# Fitting a minibinder to SdpR

Our binder covers a largely helical surface of SdpR, a transcriptional repressor from Nitrososphaeraceae. Aromatic and aliphatic side chains dominate that surface, with a few positive charges among them. Every structure and binding effect here comes from calculation, not measurement, and may be mistaken.

Here is the target: MTGSLWKALAEDNRRRILLLLREHEMYPTEIAKHFDTTLAAVSTNLRILKDADLIKETREGQKKRYSINPKTTMEIKDFFDKMWGQSLEDLKVFVEEKSNKEKEKK

And here is our starting 76-residue minibinder: SLEEELKEILKSPEGAMFIAEQVLSVAKAAEKSKDEEFKRRIFKQARKILKELKKAQPKENPRLRAILKKIKKILQ

A model of the two together, with the target as the first chain:
Amino acid sequence: MTGSLWKALAEDNRRRILLLLREHEMYPTEIAKHFDTTLAAVSTNLRILKDADLIKETREGQKKRYSINPKTTMEIKDFFDKMWGQSLEDLKVFVEEKSNKEKEKK
Amino acid sequence: SLEEELKEILKSPEGAMFIAEQVLSVAKAAEKSKDEEFKRRIFKQARKILKELKKAQPKENPRLRAILKKIKKILQ
Repeated sequence: MTGSLWKALAEDNRRRILLLLREHEMYPTEIAKHFDTTLAAVSTNLRILKDADLIKETREGQKKRYSINPKTTMEIKDFFDKMWGQSLEDLKVFVEEKSNKEKEKK
Repeated sequence: SLEEELKEILKSPEGAMFIAEQVLSVAKAAEKSKDEEFKRRIFKQARKILKELKKAQPKENPRLRAILKKIKKILQ
């Protein structure tokens, strides 16, 4: 795995964007609703994630939709499962805290 | 191997920071767990990873040092 990949994962909001995109594809405006930040900041984070091959961009006319890249994210999951000696999904307290806010409203 | 992959990630300040933040998050979650066997296993693994983080610690990264101190507190 490259240094670019870990640089992209080092920032908390970018990891949260990845968690959102695990659920389904999203437009930048939809992603921005989950953060107390600007659309420009979200777009910058999406560019960093795309450049690291963690997400895919699909053009729909003048809009861009983003989705998880399953190959790259599976490699990351496999690494962390080995590191902890168990599935991170069994550690769902670690992963699910932010998702509950999304499902509750909006 | 896992050990070699971890060492590679820890070569960069960004990789070290990411690993440290993950260990802190997982250790905090395990600290709150009522399952003592689970907590013990996670703390054991976290101590092993902390050891590798200390070896690779960038000397001039105060944010990383702060995170490592928090991890040590949880694991003591």

Each mutant is made from, and compared with, the incumbent, the best design so far. Mutated residues always belong to the binder, and their contact partners to the target.

## The aromatic surface and its edges

We begin with V23L+Q45D. Val23 and Gln45 both rest on the target's Trp84, and Gln45 also touches Met83 and hydrogen-bonds to its backbone. The mutant is predicted to bind more weakly. It yields no reliable pose, so we can only speculate that leucine crowds the site or that aspartate cannot replace glutamine as a hydrogen-bond donor.

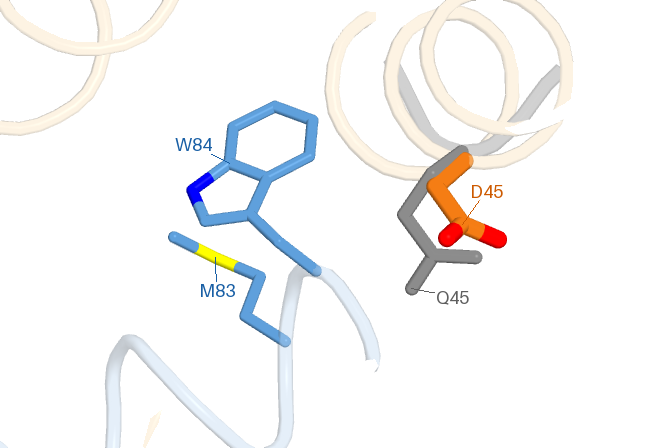
Q45D beside target Met83 and Trp84, with the old side chain gray, the new one orange and target residues blue. Each close-up shows one of several predicted models, with close polar atoms joined by dashes; some don't hold up in repeat predictions, and the text doesn't count them.

Next comes I9V+F38M. Ile9 lies against the target's Trp6 and Phe79, and Phe38 against Gln86 and Leu91. Predicted binding is about the same, so the start stays. Valine keeps both partners and methionine keeps Leu91, which apparently suffices.

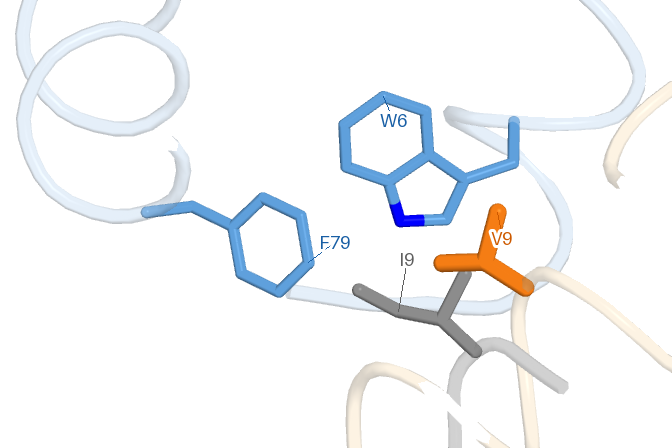
I9V beside target Trp6 and Phe79.

Now take E14I+F18V. Glu14 touches the target's Lys7 and Ala10, while Phe18 spans Trp6, Leu9, Ala10, Arg15 and Phe80. The calculation has no real preference, and neither mutation is kept. Ile14 retains Lys7, Val18 retains Trp6, Leu9 and Ala10, and binder Ile19 gains Met83. The large ring seems dispensable.

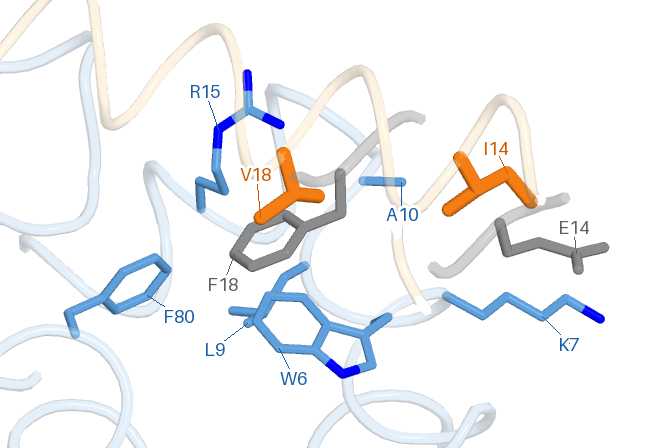
E14I+F18V among target Trp6, Lys7, Leu9, Ala10, Arg15 and Phe80.

L2Y replaces a leucine that meets the target's Phe79, Lys82 and Met83. This mutant is predicted to bind more tightly and becomes the incumbent. Tyrosine has the same partners, but a ring with a polar tip may better suit this partly greasy, partly polar patch.

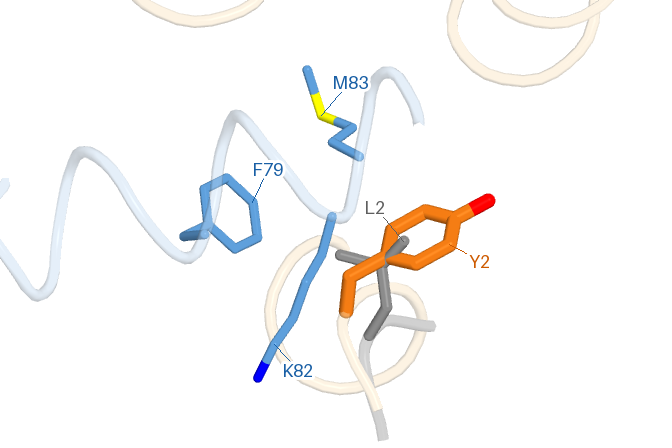
L2Y beside target Phe79, Lys82 and Met83.

Y2M+E5W+V26I+F38Y changes that tyrosine, along with Glu5 on the target's Phe79, Val26 on Trp84 and Phe38 on Gln86. The calculation disfavors it. Trp5 adds Met83, but Met2 loses Phe79, and binder Gln22 loses a hydrogen bond to Trp84. Either loss could matter, though we cannot single out a mutation.

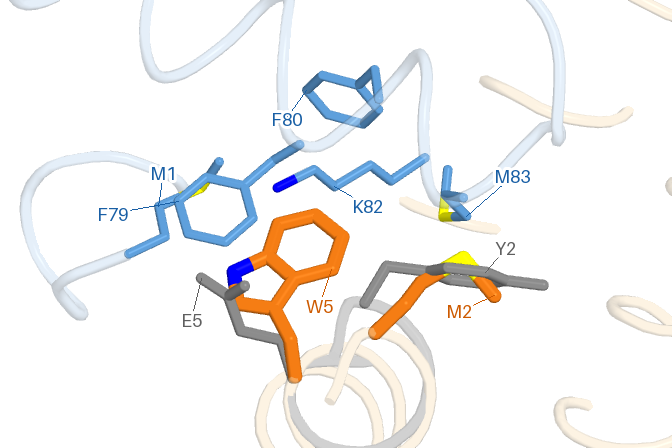
Y2M+E5W near target Phe79, Lys82 and Met83, with the old binder laid onto the new pose.

With E14D+F38M, we revisit Glu14, on the target's Lys7 and Ala10, and Phe38, on Gln86. The prediction hardly moves, and the incumbent stands. Asp14 keeps only Ala10 while Met38 adds Leu91, perhaps an even trade.

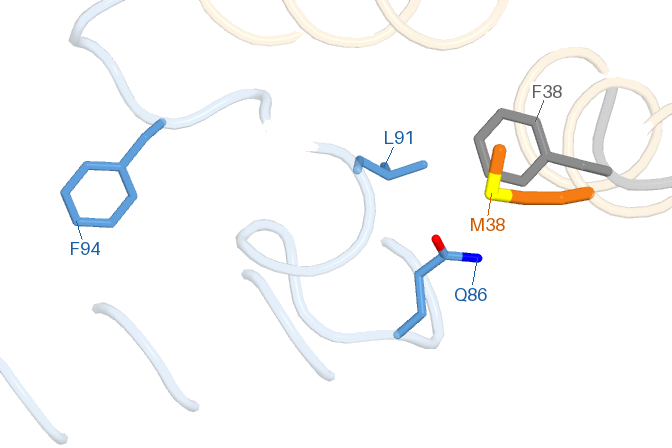
F38M near target Gln86, Leu91 and Phe94.

## From the target's Phe79 to Trp84

Consider I9L+Q22K. Ile9 contacts the target's Trp6 and Phe79; Gln22 leans on Phe80 and hydrogen-bonds to Trp84. Weaker binding is predicted. Leu9 keeps both partners, whereas Lys22 reaches Phe94 but gives up the hydrogen bond. A charge among aromatic rings may be a poor exchange for that bond.

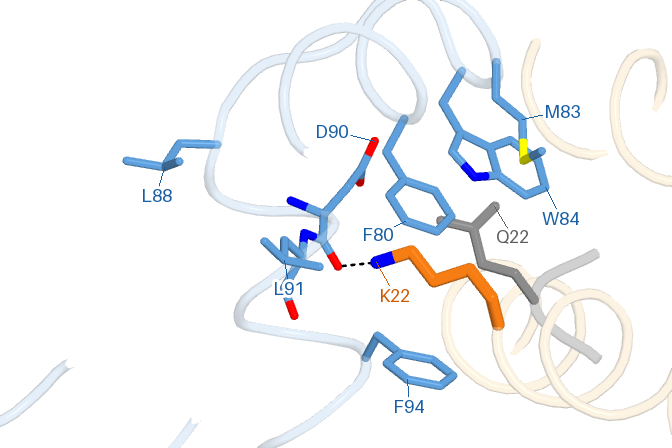
Q22K near target Phe80, Trp84 and Phe94.

I19V+Q45R alters Ile19, on the target's Phe80, and Gln45, which touches Trp84 and bonds to the Met83 backbone. The calculation favors the pair, and we carry both forward. Val19 still meets Phe80, and Arg45 bonds to the backbones of both Lys82 and Met83. Arginine plausibly suits the exposed carbonyls where this target helix ends, although its effect is not isolated.

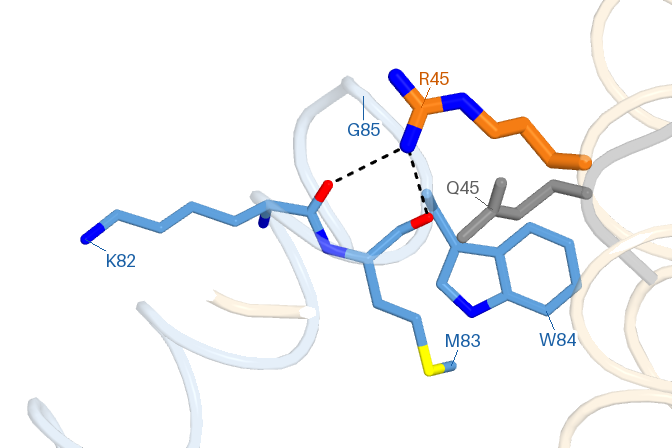
Q45R beside target Lys82, Met83, Trp84 and Gly85.

Y2W+E5L+L6I+I9F remodels the binder's first helix, where all four original residues touch the target's Phe79. It is predicted to bind far more weakly. Trp2 holds only Met83, Ile6 has no consistent partner, and binder Glu21 ends up near the like charge of target Asp12. Perhaps the larger rings keep the helix from seating well.

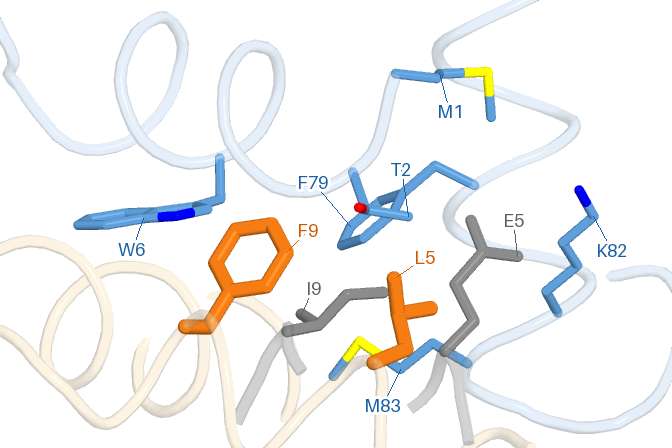
E5L+I9F near target Met1, Thr2, Trp6 and Phe79.

In F38M+I42V, the outgoing Phe38 touches the target's Leu91, and Ile42 its Trp84. This pair is disfavored by the calculation. Both contacts survive, but binder Val19 leaves Phe80 and Val26 shifts from Leu91 to Leu88. The smaller Val42 may cover the tryptophan less fully.

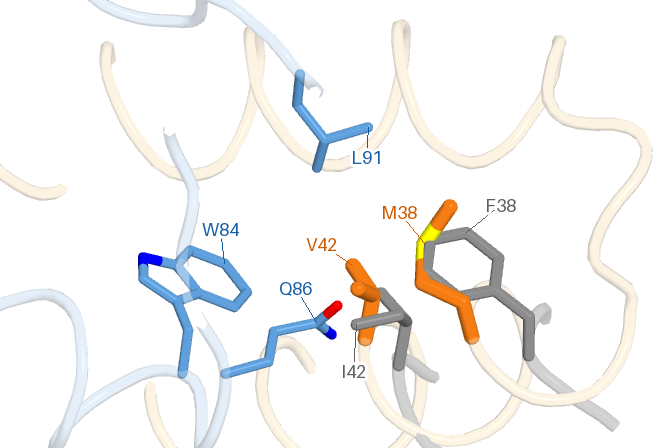
F38M+I42V beside target Trp84, Gln86 and Leu91.

Y2L+V19I+V23T+R45Q restores the starting residues along the target's Phe79 to Trp84 stretch and makes Val23, on Trp84, more polar. Predicted binding weakens. Gln45 lacks the bond to the Lys82 backbone, and Thr23 brings a hydroxyl to a greasy contact. Both could contribute, as could losing the tyrosine.

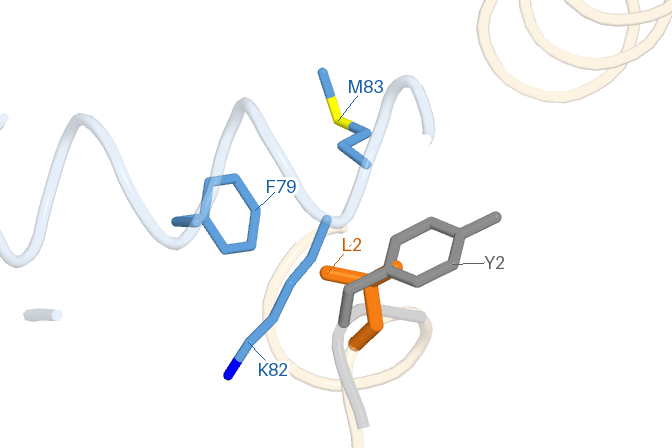
Y2L beside target Phe79, Lys82 and Met83.

Y2F removes just the hydroxyl from the side chain on the target's Phe79, Lys82 and Met83. The mutant is predicted to bind more weakly. Phenylalanine keeps all those partners, so the hydroxyl appears to matter in a way these contacts do not explain.

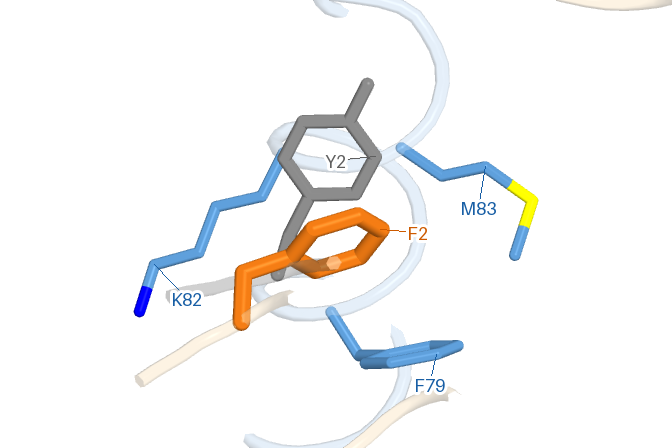
Y2F beside target Phe79, Lys82 and Met83.

## The flanks at target Trp6 and Leu91

Y2M+E14D changes the same tyrosine and shortens Glu14, now on the target's Trp6, Lys7 and Ala10. The calculation disfavors this combination. Asp14 retains its partners while Met2 loses Lys82, making position 2 the likelier cause.

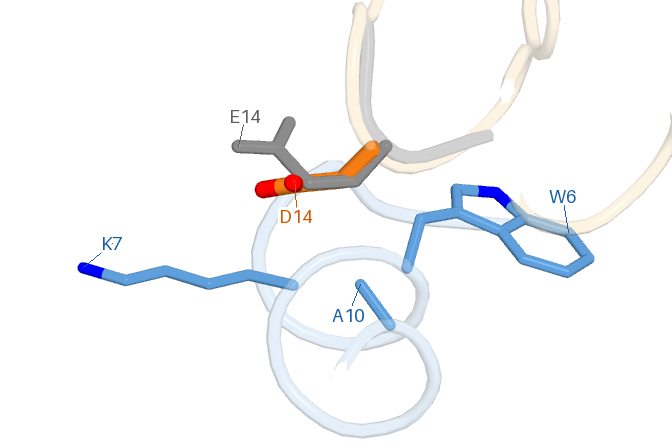
E14D beside target Trp6, Lys7 and Ala10.

I9V, now alone, trims the side chain on the target's Trp6 and Phe79. Predicted binding is essentially unchanged, and we keep isoleucine. Valine reaches both rings, so the extra carbon seems to add little.

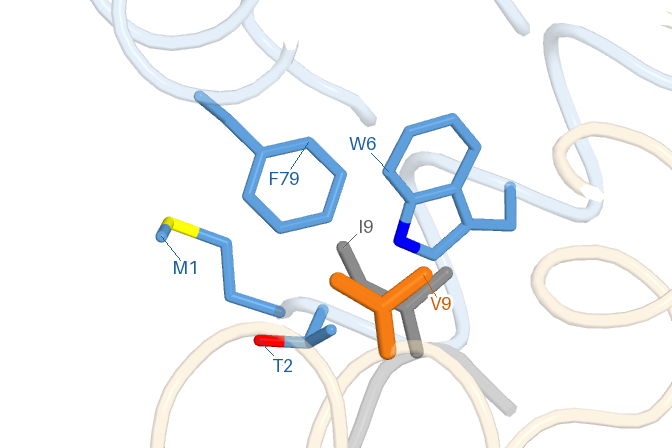
I9V near target Met1, Thr2, Trp6 and Phe79.

S12D+G15A changes a loop serine and a helical glycine that each just graze the target's Trp6. The prediction is for weaker binding. Asp12 forms a salt bridge with Lys7 and Ala15 brushes Trp6 and Ala10, but binder Glu14 loses Trp6 and Lys7, and Val19 loses Phe80. The bridge may not repay the lost packing.

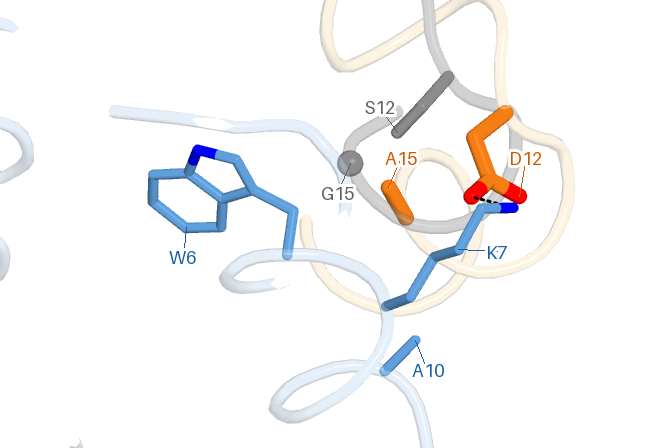
S12D+G15A beside target Trp6, Lys7 and Ala10.

Now consider E14D+F18V+Q22N+A29L. Glu14 and Phe18 share the target's Trp6 patch, Gln22 touches Phe80 and Val93 and bonds to Trp84, and Ala29 has no regular partner. The mutant is predicted to bind more tightly and takes over as incumbent. Asp14 keeps its partners, Val18 adds Ala10, Asn22 preserves the hydrogen bond, and Leu29 skims Val95. Binder Arg63 also bonds to the Ala10 backbone. Shorter side chains may let the helix settle better, but the credit belongs to the set.

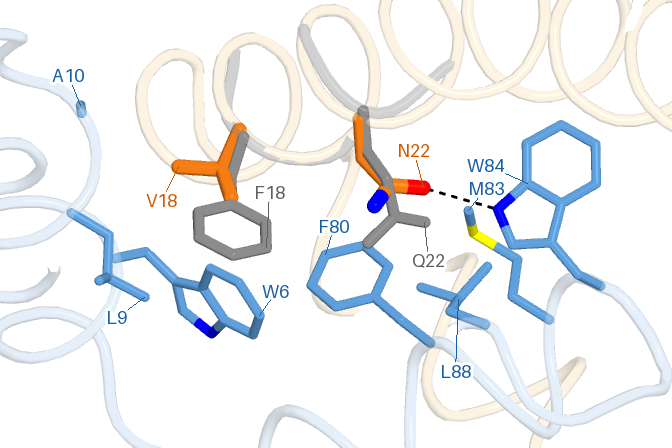
F18V+Q22N near target Trp6, Leu9, Ala10, Phe80 and Trp84, with the old binder laid onto the new pose.

G15A+F38L changes Gly15, in light contact with the target's Trp6, and Phe38, on Leu91. It is favored by the calculation, and both mutations stay. Ala15 now sits against Trp6, Leu38 meets Leu91 and Phe94, and binder Tyr2 hydrogen-bonds to the backbones of Phe79 and Met83. A closer fit on both flanks is plausible. Alanine's earlier setback may therefore reflect Asp12 or its different surroundings.

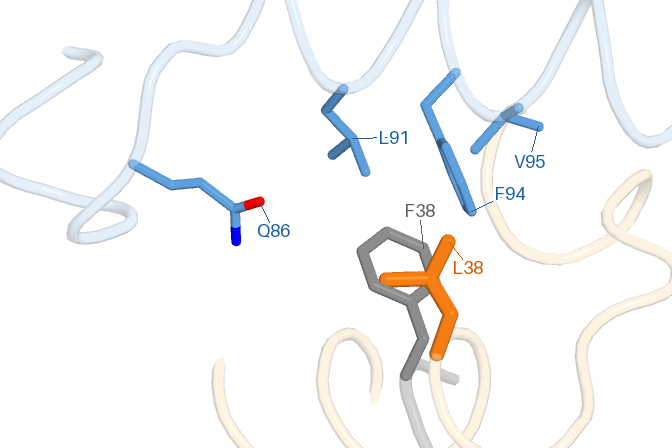
F38L near target Gln86, Leu91, Phe94 and Val95.

## The whole interface

That mutant is our best overall, predicted to bind far more tightly than the start, with a confidently modelled interface. It carries L2Y+E14D+G15A+F18V+I19V+Q22N+A29L+F38L+Q45R.

Here is its sequence: SYEEELKEILKSPDAAMVVAENVLSVAKLAEKSKDEELKRRIFKRARKILKELKKAQPKENPRLRAILKKIKKILQ

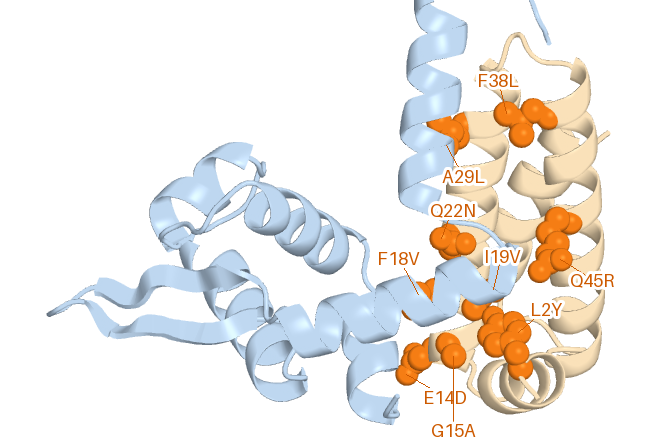
The final complex, with the target pale blue, the binder pale orange and side chains that differ from the start as orange spheres.

So what does SdpR want from a binder? The predictions favor nonpolar cover for its Trp84, supplied by binder Val23, Val26, Ile42, Ala46 and Ile49. Around that core they favor hydrogen-bonding side chains: tyrosine at 2 and arginine at 45 for the target's backbone, and a neutral amide at 22 for Trp84. Of these, only the tyrosine's benefit is shown in isolation.

On the flanks, modest hydrophobic residues suffice: isoleucine or valine at 9, alanine at 15 and valine at 18 against target Trp6, and leucines at 29 and 38 against Leu91. The predictions disfavor replacing Tyr2. They also argue, on the evidence of combined mutations only, against more large rings in the first helix, lysine at 22, aspartate at 12 or 45, leucine or threonine at 23, and valine at 42.